# Side-chain swaps in a nanobody against a Streptomyces BON domain-containing protein

The starting design was a 118-residue nanobody, modelled against a helical face of a BON domain-containing protein from Streptomyces. All structures and effects on binding described here were computed, and none was measured in a laboratory.

Target sequence: MPEGMLQGIVSRADLLKVFLRPDEDIEEEVRRTVVAYLFPAFSHAIHVNVHEGVVTLRGHVRDTSLVSVAVRLVRAVEGVVDVEPHLTGESTPPTSPESM

Starting nanobody: QVQLVETGGGLVQPGGSLKLSCAASGSISSFFLLGWYRQAPGKQRELVATMTDDGSTHSEDSVKGRFTISRDNAKNTVYLQMNSLKPEDTAVYYCNAVDTRPRLRIYWGQGTQVTVSS

The predicted pose of the binder on its target:
């Protein structure tokens, strides 16, 4: 009988953590697969932060045309809820309305 | 599971051209991303060129204007046209494909050697 497996009372939050993919695992996969794949020369200049499945990409890239590619790849990682890209670059101004 | 096989590598003089081919064991029209990478001895693998499913392309700065990625969906083949080759382009070139459905999966070929030398 597995009667001893529930020593004490775990909170609802603790139980949810057991069933959710840990943010650290998501972060490692995003860094290893997406960042290293698309931006190998800039992998050290891109920060990946994950909070409750929301992935934030922050940093500098040479060609921001790859940002939409990165978002689509990150969304394909298991456990990702949403993606917030904050990647900037030197070669982006032709189509961006943010100037001035 | 998809197999990718590169061909077309070889020895070429500086200034010369090569066209690499990558034959896929299945349809390439469903992949989100197709790409070419290279790795020189003692160096990290680096991105050379990619193409998304909408036909948009990206090339690394050191090869822009010289290398062109393309594909033929009917032949399930991805190409890399390499012009104005330099000794610095010497490397093993790898084809790759990325699937996003149901989740992220990256497939790699075995590589083909390109040597640019006089």
């Amino acid at each position: 009988m597995p009667e001893g497996m529930l020593q004490g009372i775990v909170s609802r939050a603790d139980l949810l953590k057991v069933f959710l993919r840990p943010d650290e695992d998501i972060e490692e996969e995003v860094r290893r697969t997406v960042v290293a794949y698309l931006f190998p020369a800039f992998s050290h200049a891109i920060h990946v932060n994950v909070h409750e499945g929301v992935v934030t990409l922050r940093g500098h890239v040479r060609d921001t045309s790859l940002v939409s590619v990165a978002v689509r790849l990150v969304r394909a990682v298991e456990g990702v809820v949403d993606v917030e890209p904050h990647l900037t670059g030197e070669s982006t101004p032709p189509t961006s309305p943010e100037s001035m | 599971q998809v197999q990718l096989v590169e061909t077309g590598g070889g020895l070429v003089q500086p200034g010369g051209s090569l066209k690499l081919s990558c034959a896929a064991s299945g349809s390439i029209s469903s992949f989100f991303l197709l790409g070419w990478y290279r790795q020189a001895p003692g160096k990290q693998r680096e991105l050379v060129a990619t193409m998304t499913d909408d036909g948009s392309t990206h090339s690394e700065d050191s090869v822009k204007g010289r290398f062109t990625i393309s594909r033929d969906n009917a032949k399930n083949t991805v190409y890399l046209q390499m012009n104005s080759l330099k000794p610095e382009d010497t490397a093993v070139y790898y084809c790759n494909a990325v699937d996003t459905r149901p989740r992220l999966r990256i497939y790699w070929g075995q590589g083909t050697q390109v040597t640019v030398s006089s």

Residues are numbered sequentially along each chain, not by an antibody scheme. The binder's CDR1 placed Phe32 on the target's Val69, Arg72 and Leu73. From CDR3, Thr100 and Leu104 met the target's Ala76, and Arg103 paired with its Glu78. The target's Tyr37 lay among the binder's Leu33, Asn96, Val98, Ile106, Trp108 and its own Tyr37. Further polar links joined the binder's Asp53, His58 and Asp61 to the target's Arg72, Asp63 and Arg62, respectively.

Each mutant was built on the current lead, the best design up to that point, and compared with it.

## 1. F32W, T50E, T100Y and I106Y

The predicted effect of these four swaps was strongly negative, and the starting design stayed. The binder's Phe32, Thr100 and Ile106 had all touched the target, while Thr50 in CDR2 had no steady contact. The mutant could not be placed reliably. Three bulkier side chains may have crowded the interface, but the added charge could also have contributed.

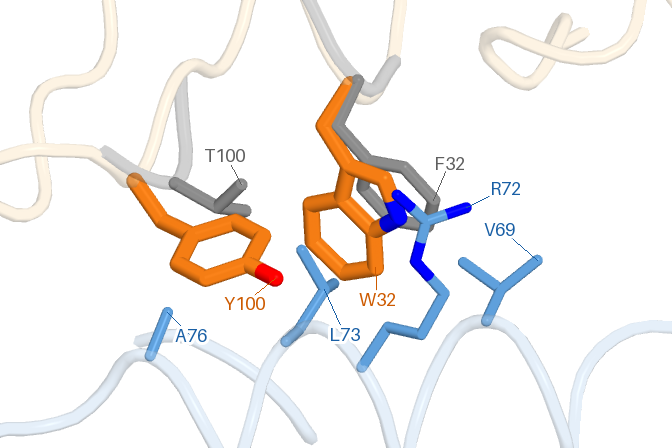
F32W and T100Y laid onto the earlier pose by target Val69, Arg72, Leu73 and Ala76, with old side chains gray, new ones orange and target residues blue. Dashes in these pictures mark polar contacts in a single prediction; the description keeps to bonds found in a majority of the models.

## 2. T100L

T100L in CDR3 had a positive predicted effect, making this mutant the current lead. Threonine had reached only the target's Ala76, whereas leucine also covered Leu73. A longer, wholly nonpolar side chain probably suited this hydrophobic stretch of helix. The gain came even though the binder's Asp53 lost its salt bridge to the target's Arg72.

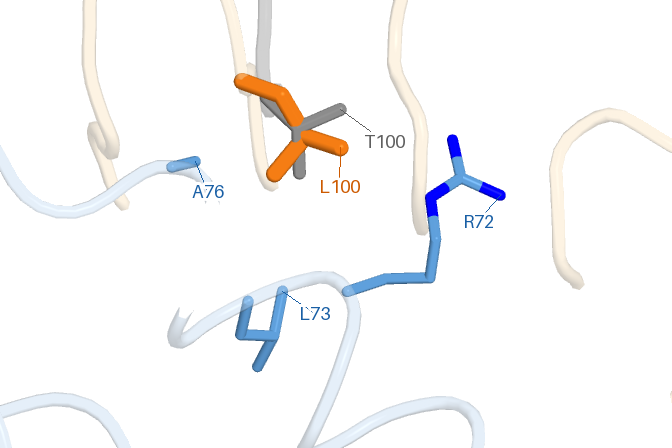
T100L beside the target's Arg72, Leu73 and Ala76.

## 3. T52L, N96W, V98N and L104F

Together these swaps were strongly negative in the prediction and were dropped. The binder's Thr52 had only grazed the target's Val69, Asn96 and Val98 had met the target's Tyr37, and Leu104 had rested on its Leu73 and Ala76. No dependable pose emerged. Added bulk and a polar group in place of valine were both plausible causes, and could not be separated.

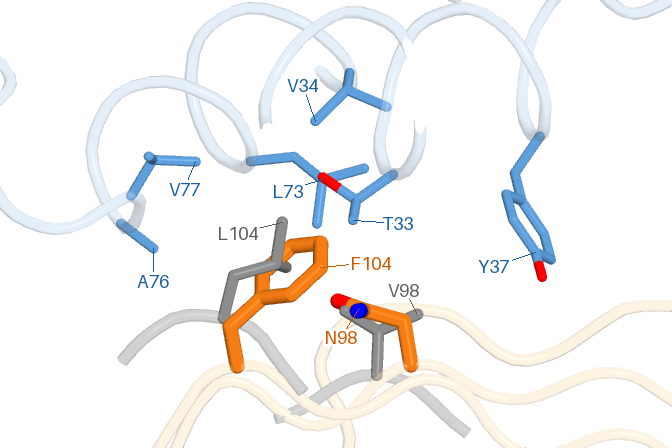
L104F and V98N with the target's Tyr37, Leu73, Ala76 and Val77.

## 4. F32V, L33K, D53L and I106F

This mutant was discarded for a large negative predicted effect. The binder's Phe32 and Leu33 had shared the target's Val69, Ile106 had touched the target's Tyr37, and Asp53 had merely brushed Arg72. The new pose was too uncertain to read. Shrinking one hydrophobic CDR1 residue while charging its neighbour may have spoiled the packing, though neither swap was isolated.

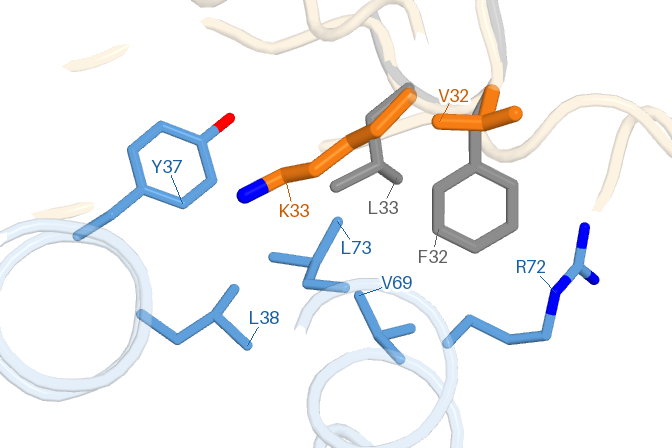
L33K and F32V laid onto the earlier pose near the target's Tyr37, Val69, Arg72 and Leu73.

## 5. F32Y, L34V, R101A and I106F

The prediction for this combination was positive, and all four swaps entered the current lead. The binder's Tyr32 kept the target's Arg72 and Leu73 but let go of Val69. Phe106 added the target's Thr33 to the existing Tyr37 contact, and the binder's Leu100 now reached Arg72. Positions 34 and 101 had no steady target contact before or after. Broader packing may have helped, but no single swap could be credited.

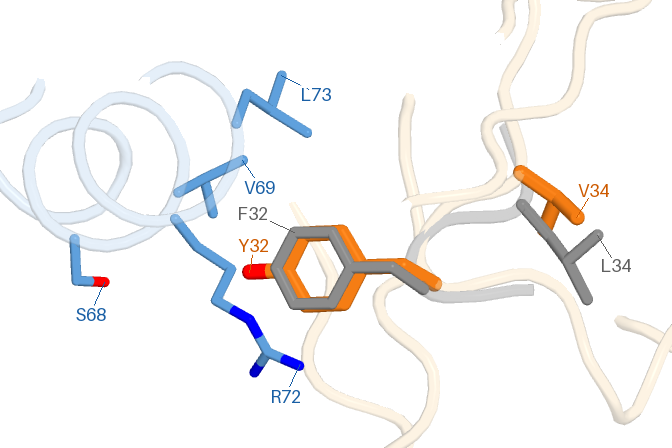
F32Y and L34V with the target's Ser68, Val69, Arg72 and Leu73.

## 6. H58L

Swapping His58 in CDR2 for leucine was neutral in the prediction, so histidine stayed. It had hydrogen-bonded to the target's Asp63 and lain against Asp63 and Leu66. Leucine gave up Asp63 and settled on Ser65 and Leu66. Nonpolar contact apparently made up for the lost bond.

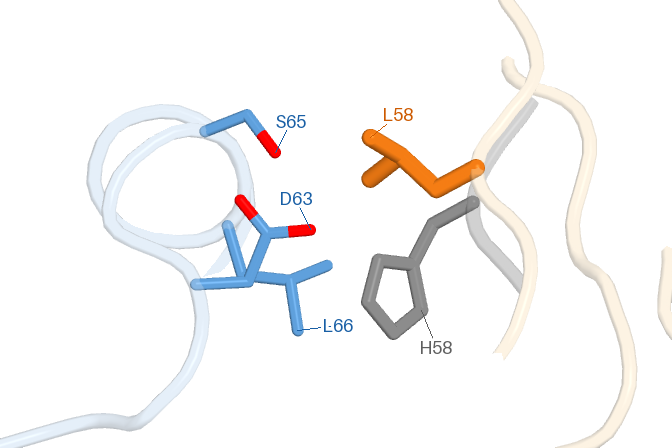
H58L beside the target's Asp63, Ser65 and Leu66.

## 7. Y32R

For Y32R in CDR1, the predicted effect was sharply negative, and tyrosine was retained. Its ring had lain against the target's Arg72 and Leu73. Arginine lost that packing and brought a positive charge close to Arg72, so repulsion probably compounded the loss.

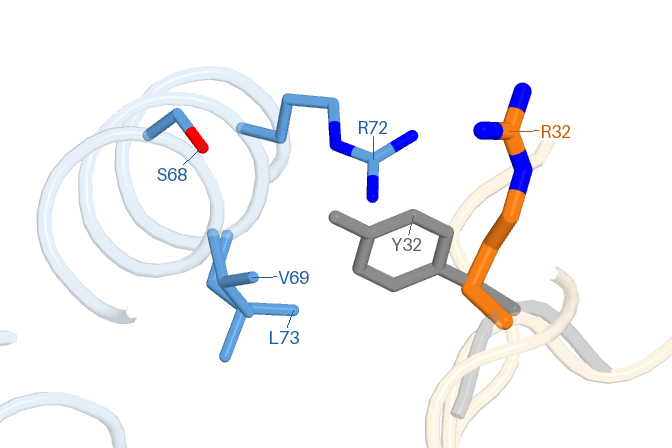
Y32R near the target's Val69, Arg72 and Leu73.

## 8. Y32F, H58Y, L100I and F106P

A strongly negative predicted effect ruled out this set. The binder's Phe32 regained the target's Val69, and Tyr58 touched Asp63, Ser65 and Leu66 without histidine's hydrogen bond. Ile100 held only the target's Ala76, and Pro106 only its Tyr37.

Elsewhere, the binder's Leu33 lost its packing and Asn96 its hydrogen bond, although Asp53 paired with the target's Arg72 again and Leu104 reached Leu73. Thinner hydrophobic coverage, perhaps with proline distorting CDR3, was a plausible explanation.

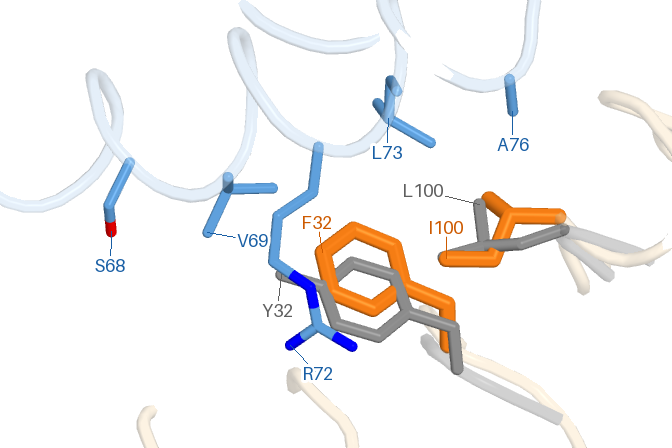
Y32F and L100I with the target's Val69, Arg72, Leu73 and Ala76.

## 9. Y32R, L33Y, R103P and F106Y

These swaps also came out strongly negative in the prediction, leaving the current lead in place. The binder's Tyr32, Leu33 and Phe106 had all packed against the target's helices, while Arg103 had no steady partner in that design. The model found no convincing placement. Y32R had been very damaging alone, so the result said little about the other three.

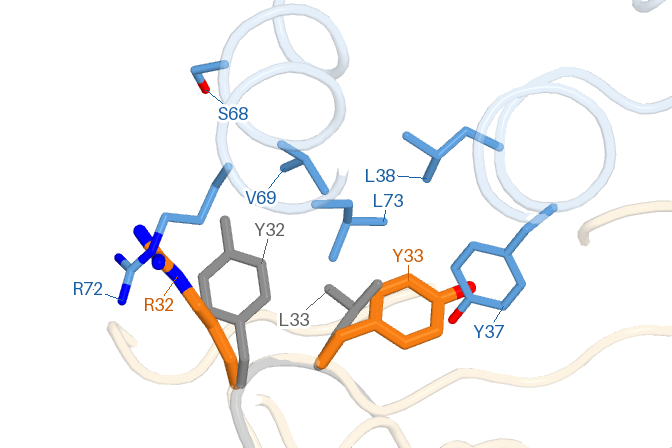
L33Y and Y32R laid onto the earlier pose near the target's Tyr37, Val69, Arg72 and Leu73.

## 10. L100M

The predicted effect of L100M was negative, and leucine remained. Methionine touched the same target residues, Arg72, Leu73 and Ala76, so the contacts did not explain the drop. Leucine's branched, less flexible side chain may simply have fitted better.

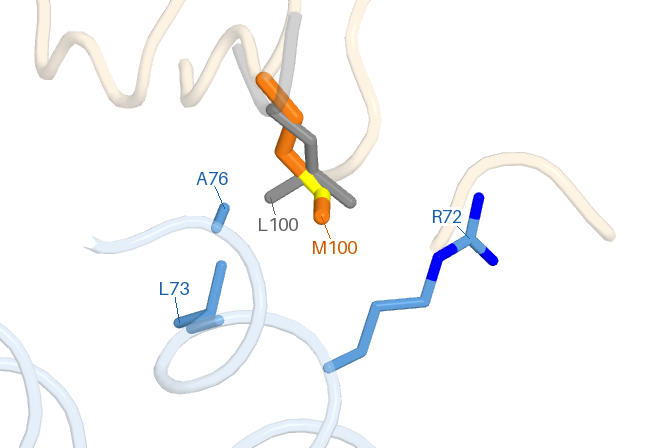
L100M against the target's Arg72, Leu73 and Ala76.

## 11. L104F

Taken alone, L104F in CDR3 gave a negative predicted effect and was not kept. Leucine had touched only the target's Ala76 in the current lead, and phenylalanine spread onto Val34, Leu73 and Val77 as well. However, the binder's Leu100 lost Leu73. The ring may have gained its contacts at the expense of neighbouring packing.

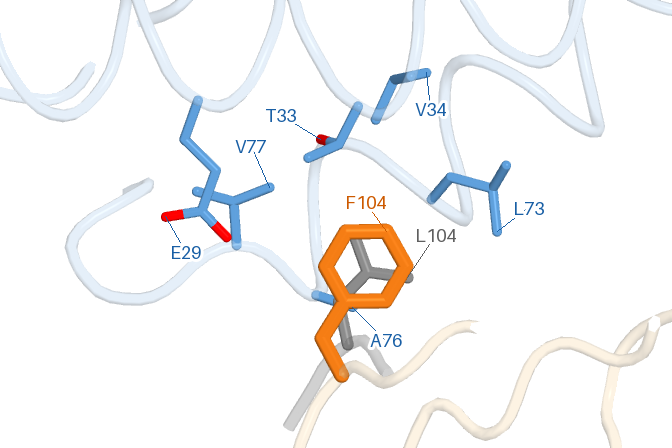
L104F among the target's Val34, Leu73, Ala76 and Val77.

## 12. L100R

Arginine in place of Leu100 was heavily negative in the prediction and was rejected. Leucine's contacts with the target's Arg72, Leu73 and Ala76 vanished, and arginine found no steady partner. The binder's Tyr32 gained a hydrogen bond to Arg72, while Asp53 and Arg103 formed salt bridges with the target's Arg72 and Glu78. Those links evidently could not replace hydrophobic packing at position 100.

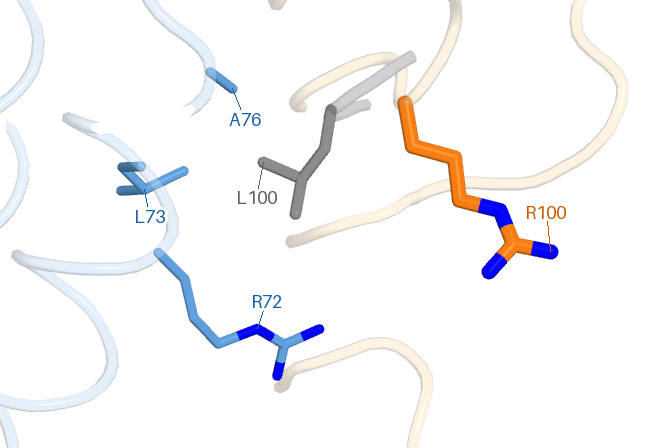
L100R with the target's Arg72, Leu73 and Ala76.

## 13. N96M

With N96M at the base of CDR3, the predicted effect was positive, and the mutant became the current lead. Asparagine had touched and hydrogen-bonded to the target's Tyr37, whereas methionine made no steady target contact.

The binder's Leu33 and Val98 also left that tyrosine, and Leu100 left Arg72. In exchange, Val98 reached the target's Leu73, and Leu104 gained Leu73 and Val77. The benefit was probably indirect, with CDR3 settling further onto this hydrophobic patch.

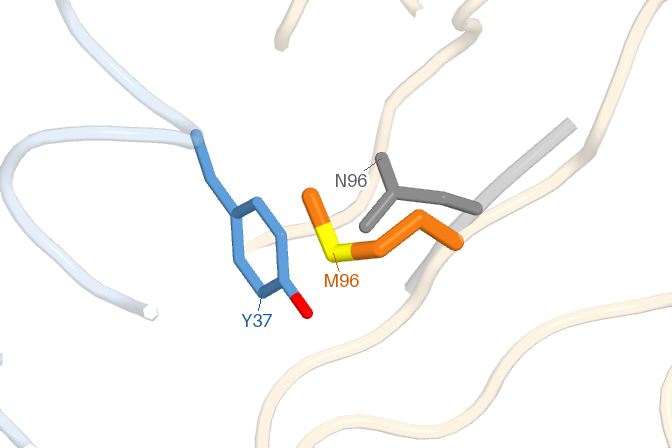
N96M and the target's Tyr37.

## 14. L100Q

L100Q was set aside after a negative predicted effect. Glutamine kept the target's Ala76 but lost Leu73, as did the binder's Val98, while the Asp53 salt bridge to the target's Arg72 returned. Like threonine before it, a polar side chain seemed a poorer cover for Leu73.

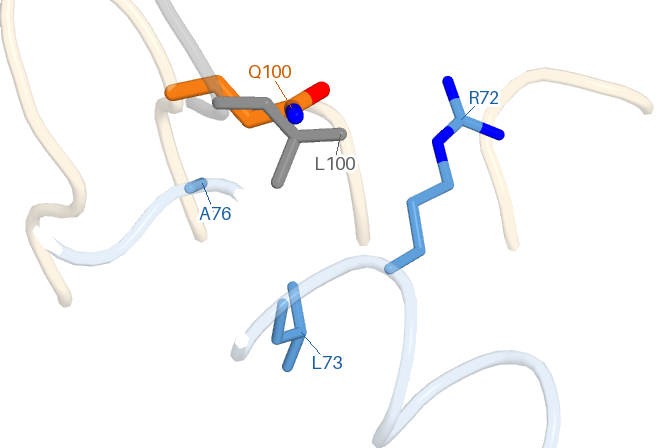
L100Q near the target's Arg72, Leu73 and Ala76.

## 15. R103M

The predicted effect of R103M in CDR3 was neutral, and arginine stayed. In the current lead it both lay against the target's Glu78 and formed a salt bridge with it. Methionine kept only the packing. Meanwhile, the binder's Leu100 gained the target's Arg72 and Val98 lost Leu73. The charge pair appeared dispensable, perhaps because water competes well for such loop residues.

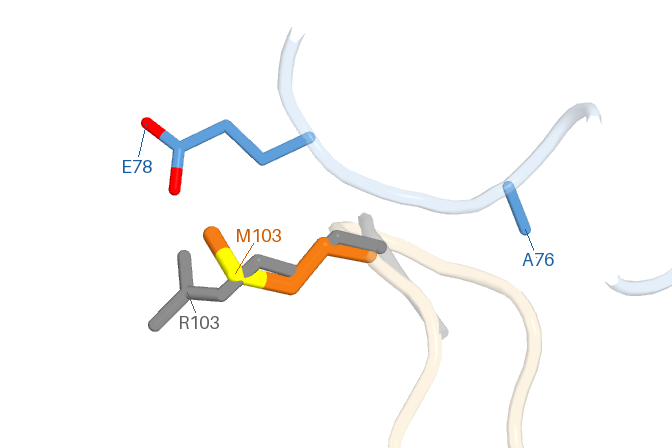
R103M beside the target's Ala76 and Glu78.

## 16. Y32V, H58Y, L104D and F106L

For this group the prediction was strongly negative, and none of the swaps was carried forward. The binder's Tyr32, Leu104 and Phe106 had all shared the target's Leu73, while His58 had bonded to its Asp63. The mutant had no trustworthy pose. Two smaller side chains and an aspartate facing a hydrophobic patch may have undermined the interface together.

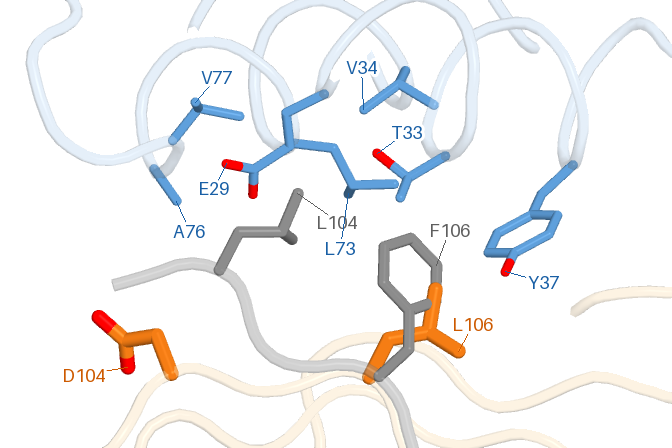
L104D and F106L laid onto the earlier pose near the target's Thr33, Tyr37, Leu73, Ala76 and Val77.

## 17. F106I

Returning to isoleucine with F106I proved neutral in the prediction, so phenylalanine was kept. Isoleucine held the target's Thr33 and Tyr37 but missed Leu73, and the binder's Leu100 picked up Arg72. In this background, an aromatic ring did not seem necessary at position 106.

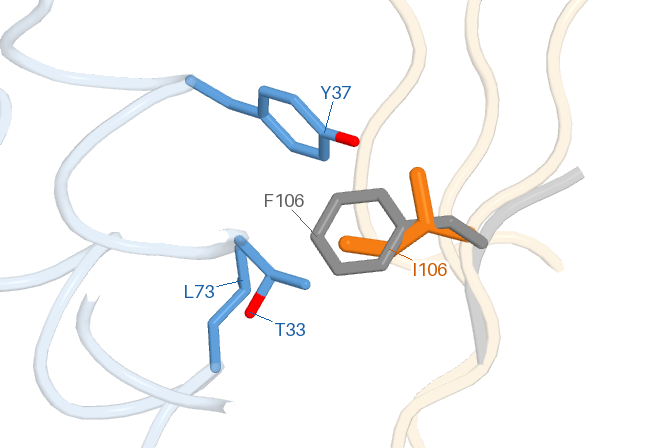
F106I against the target's Thr33, Tyr37 and Leu73.

## 18. L104F

On the lead containing Met96, the predicted effect of L104F was again negative, and leucine stayed. Phenylalanine touched the same target residues, Leu73, Ala76 and Val77, but the backbone hydrogen bond to Ala76 disappeared. The binder's Val98 and Phe106 lost Leu73, while Leu100 gained Arg72. In both backgrounds, the ring seemed to displace its neighbours from Leu73.

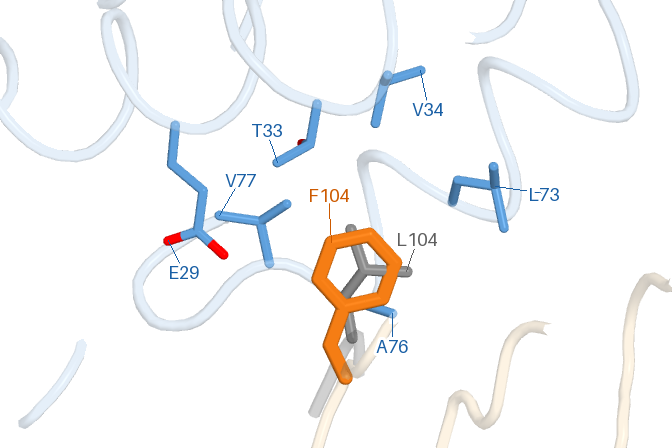
L104F with the target's Leu73, Ala76 and Val77.

## The resulting design

The best design was mutant 13, carrying F32Y, L34V, N96M, T100L, R101A and I106F. Its modelled interface was confident, and the predicted effect relative to the start was strongly positive.

Final nanobody: QVQLVETGGGLVQPGGSLKLSCAASGSISSFYLVGWYRQAPGKQRELVATMTDDGSTHSEDSVKGRFTISRDNAKNTVYLQMNSLKPEDTAVYYCMAVDLAPRLRFYWGQGTQVTVSS

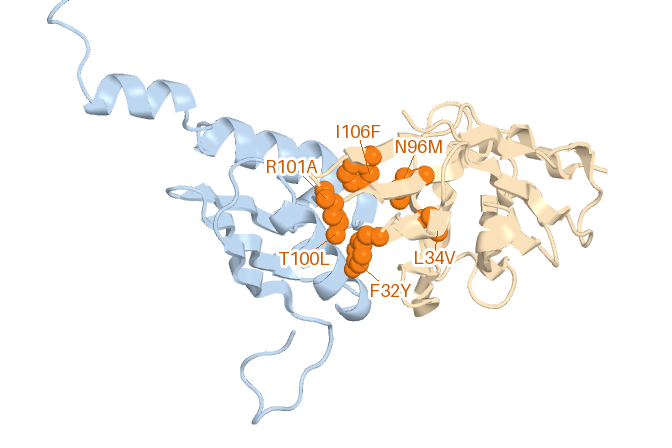
The final complex, with the target pale blue, the binder pale orange and side chains that differ from the start as orange spheres.

## What this target wants from a binder

The predictions favored hydrophobic coverage of the target's Leu73, Ala76 and Val77, supplied by the binder's Tyr32, Val98, Leu100, Leu104 and Phe106. Leucine was preferred at 100, even over methionine, and it beat phenylalanine at 104. Both improved and starting designs had an aromatic ring at 32, while 106 accepted phenylalanine or isoleucine. Methionine was favored over asparagine at 96, apparently through its effect on neighbouring residues.

The binder's Tyr37, Phe106 and Trp108 held the target's Tyr37, and Asp61 paired with its Arg62, but binder positions 37, 61 and 108 were never varied. The polar links from binder positions 58 and 103 could each be traded for nonpolar contact at little predicted cost, and the Asp53 salt bridge was absent from the best design.

The predictions argued against arginine at 32 or 100, close to the target's Arg72, against polar side chains at 100, and against extra bulk that pushed neighbours off Leu73. Changing several interface residues at once usually fared badly and obscured the cause.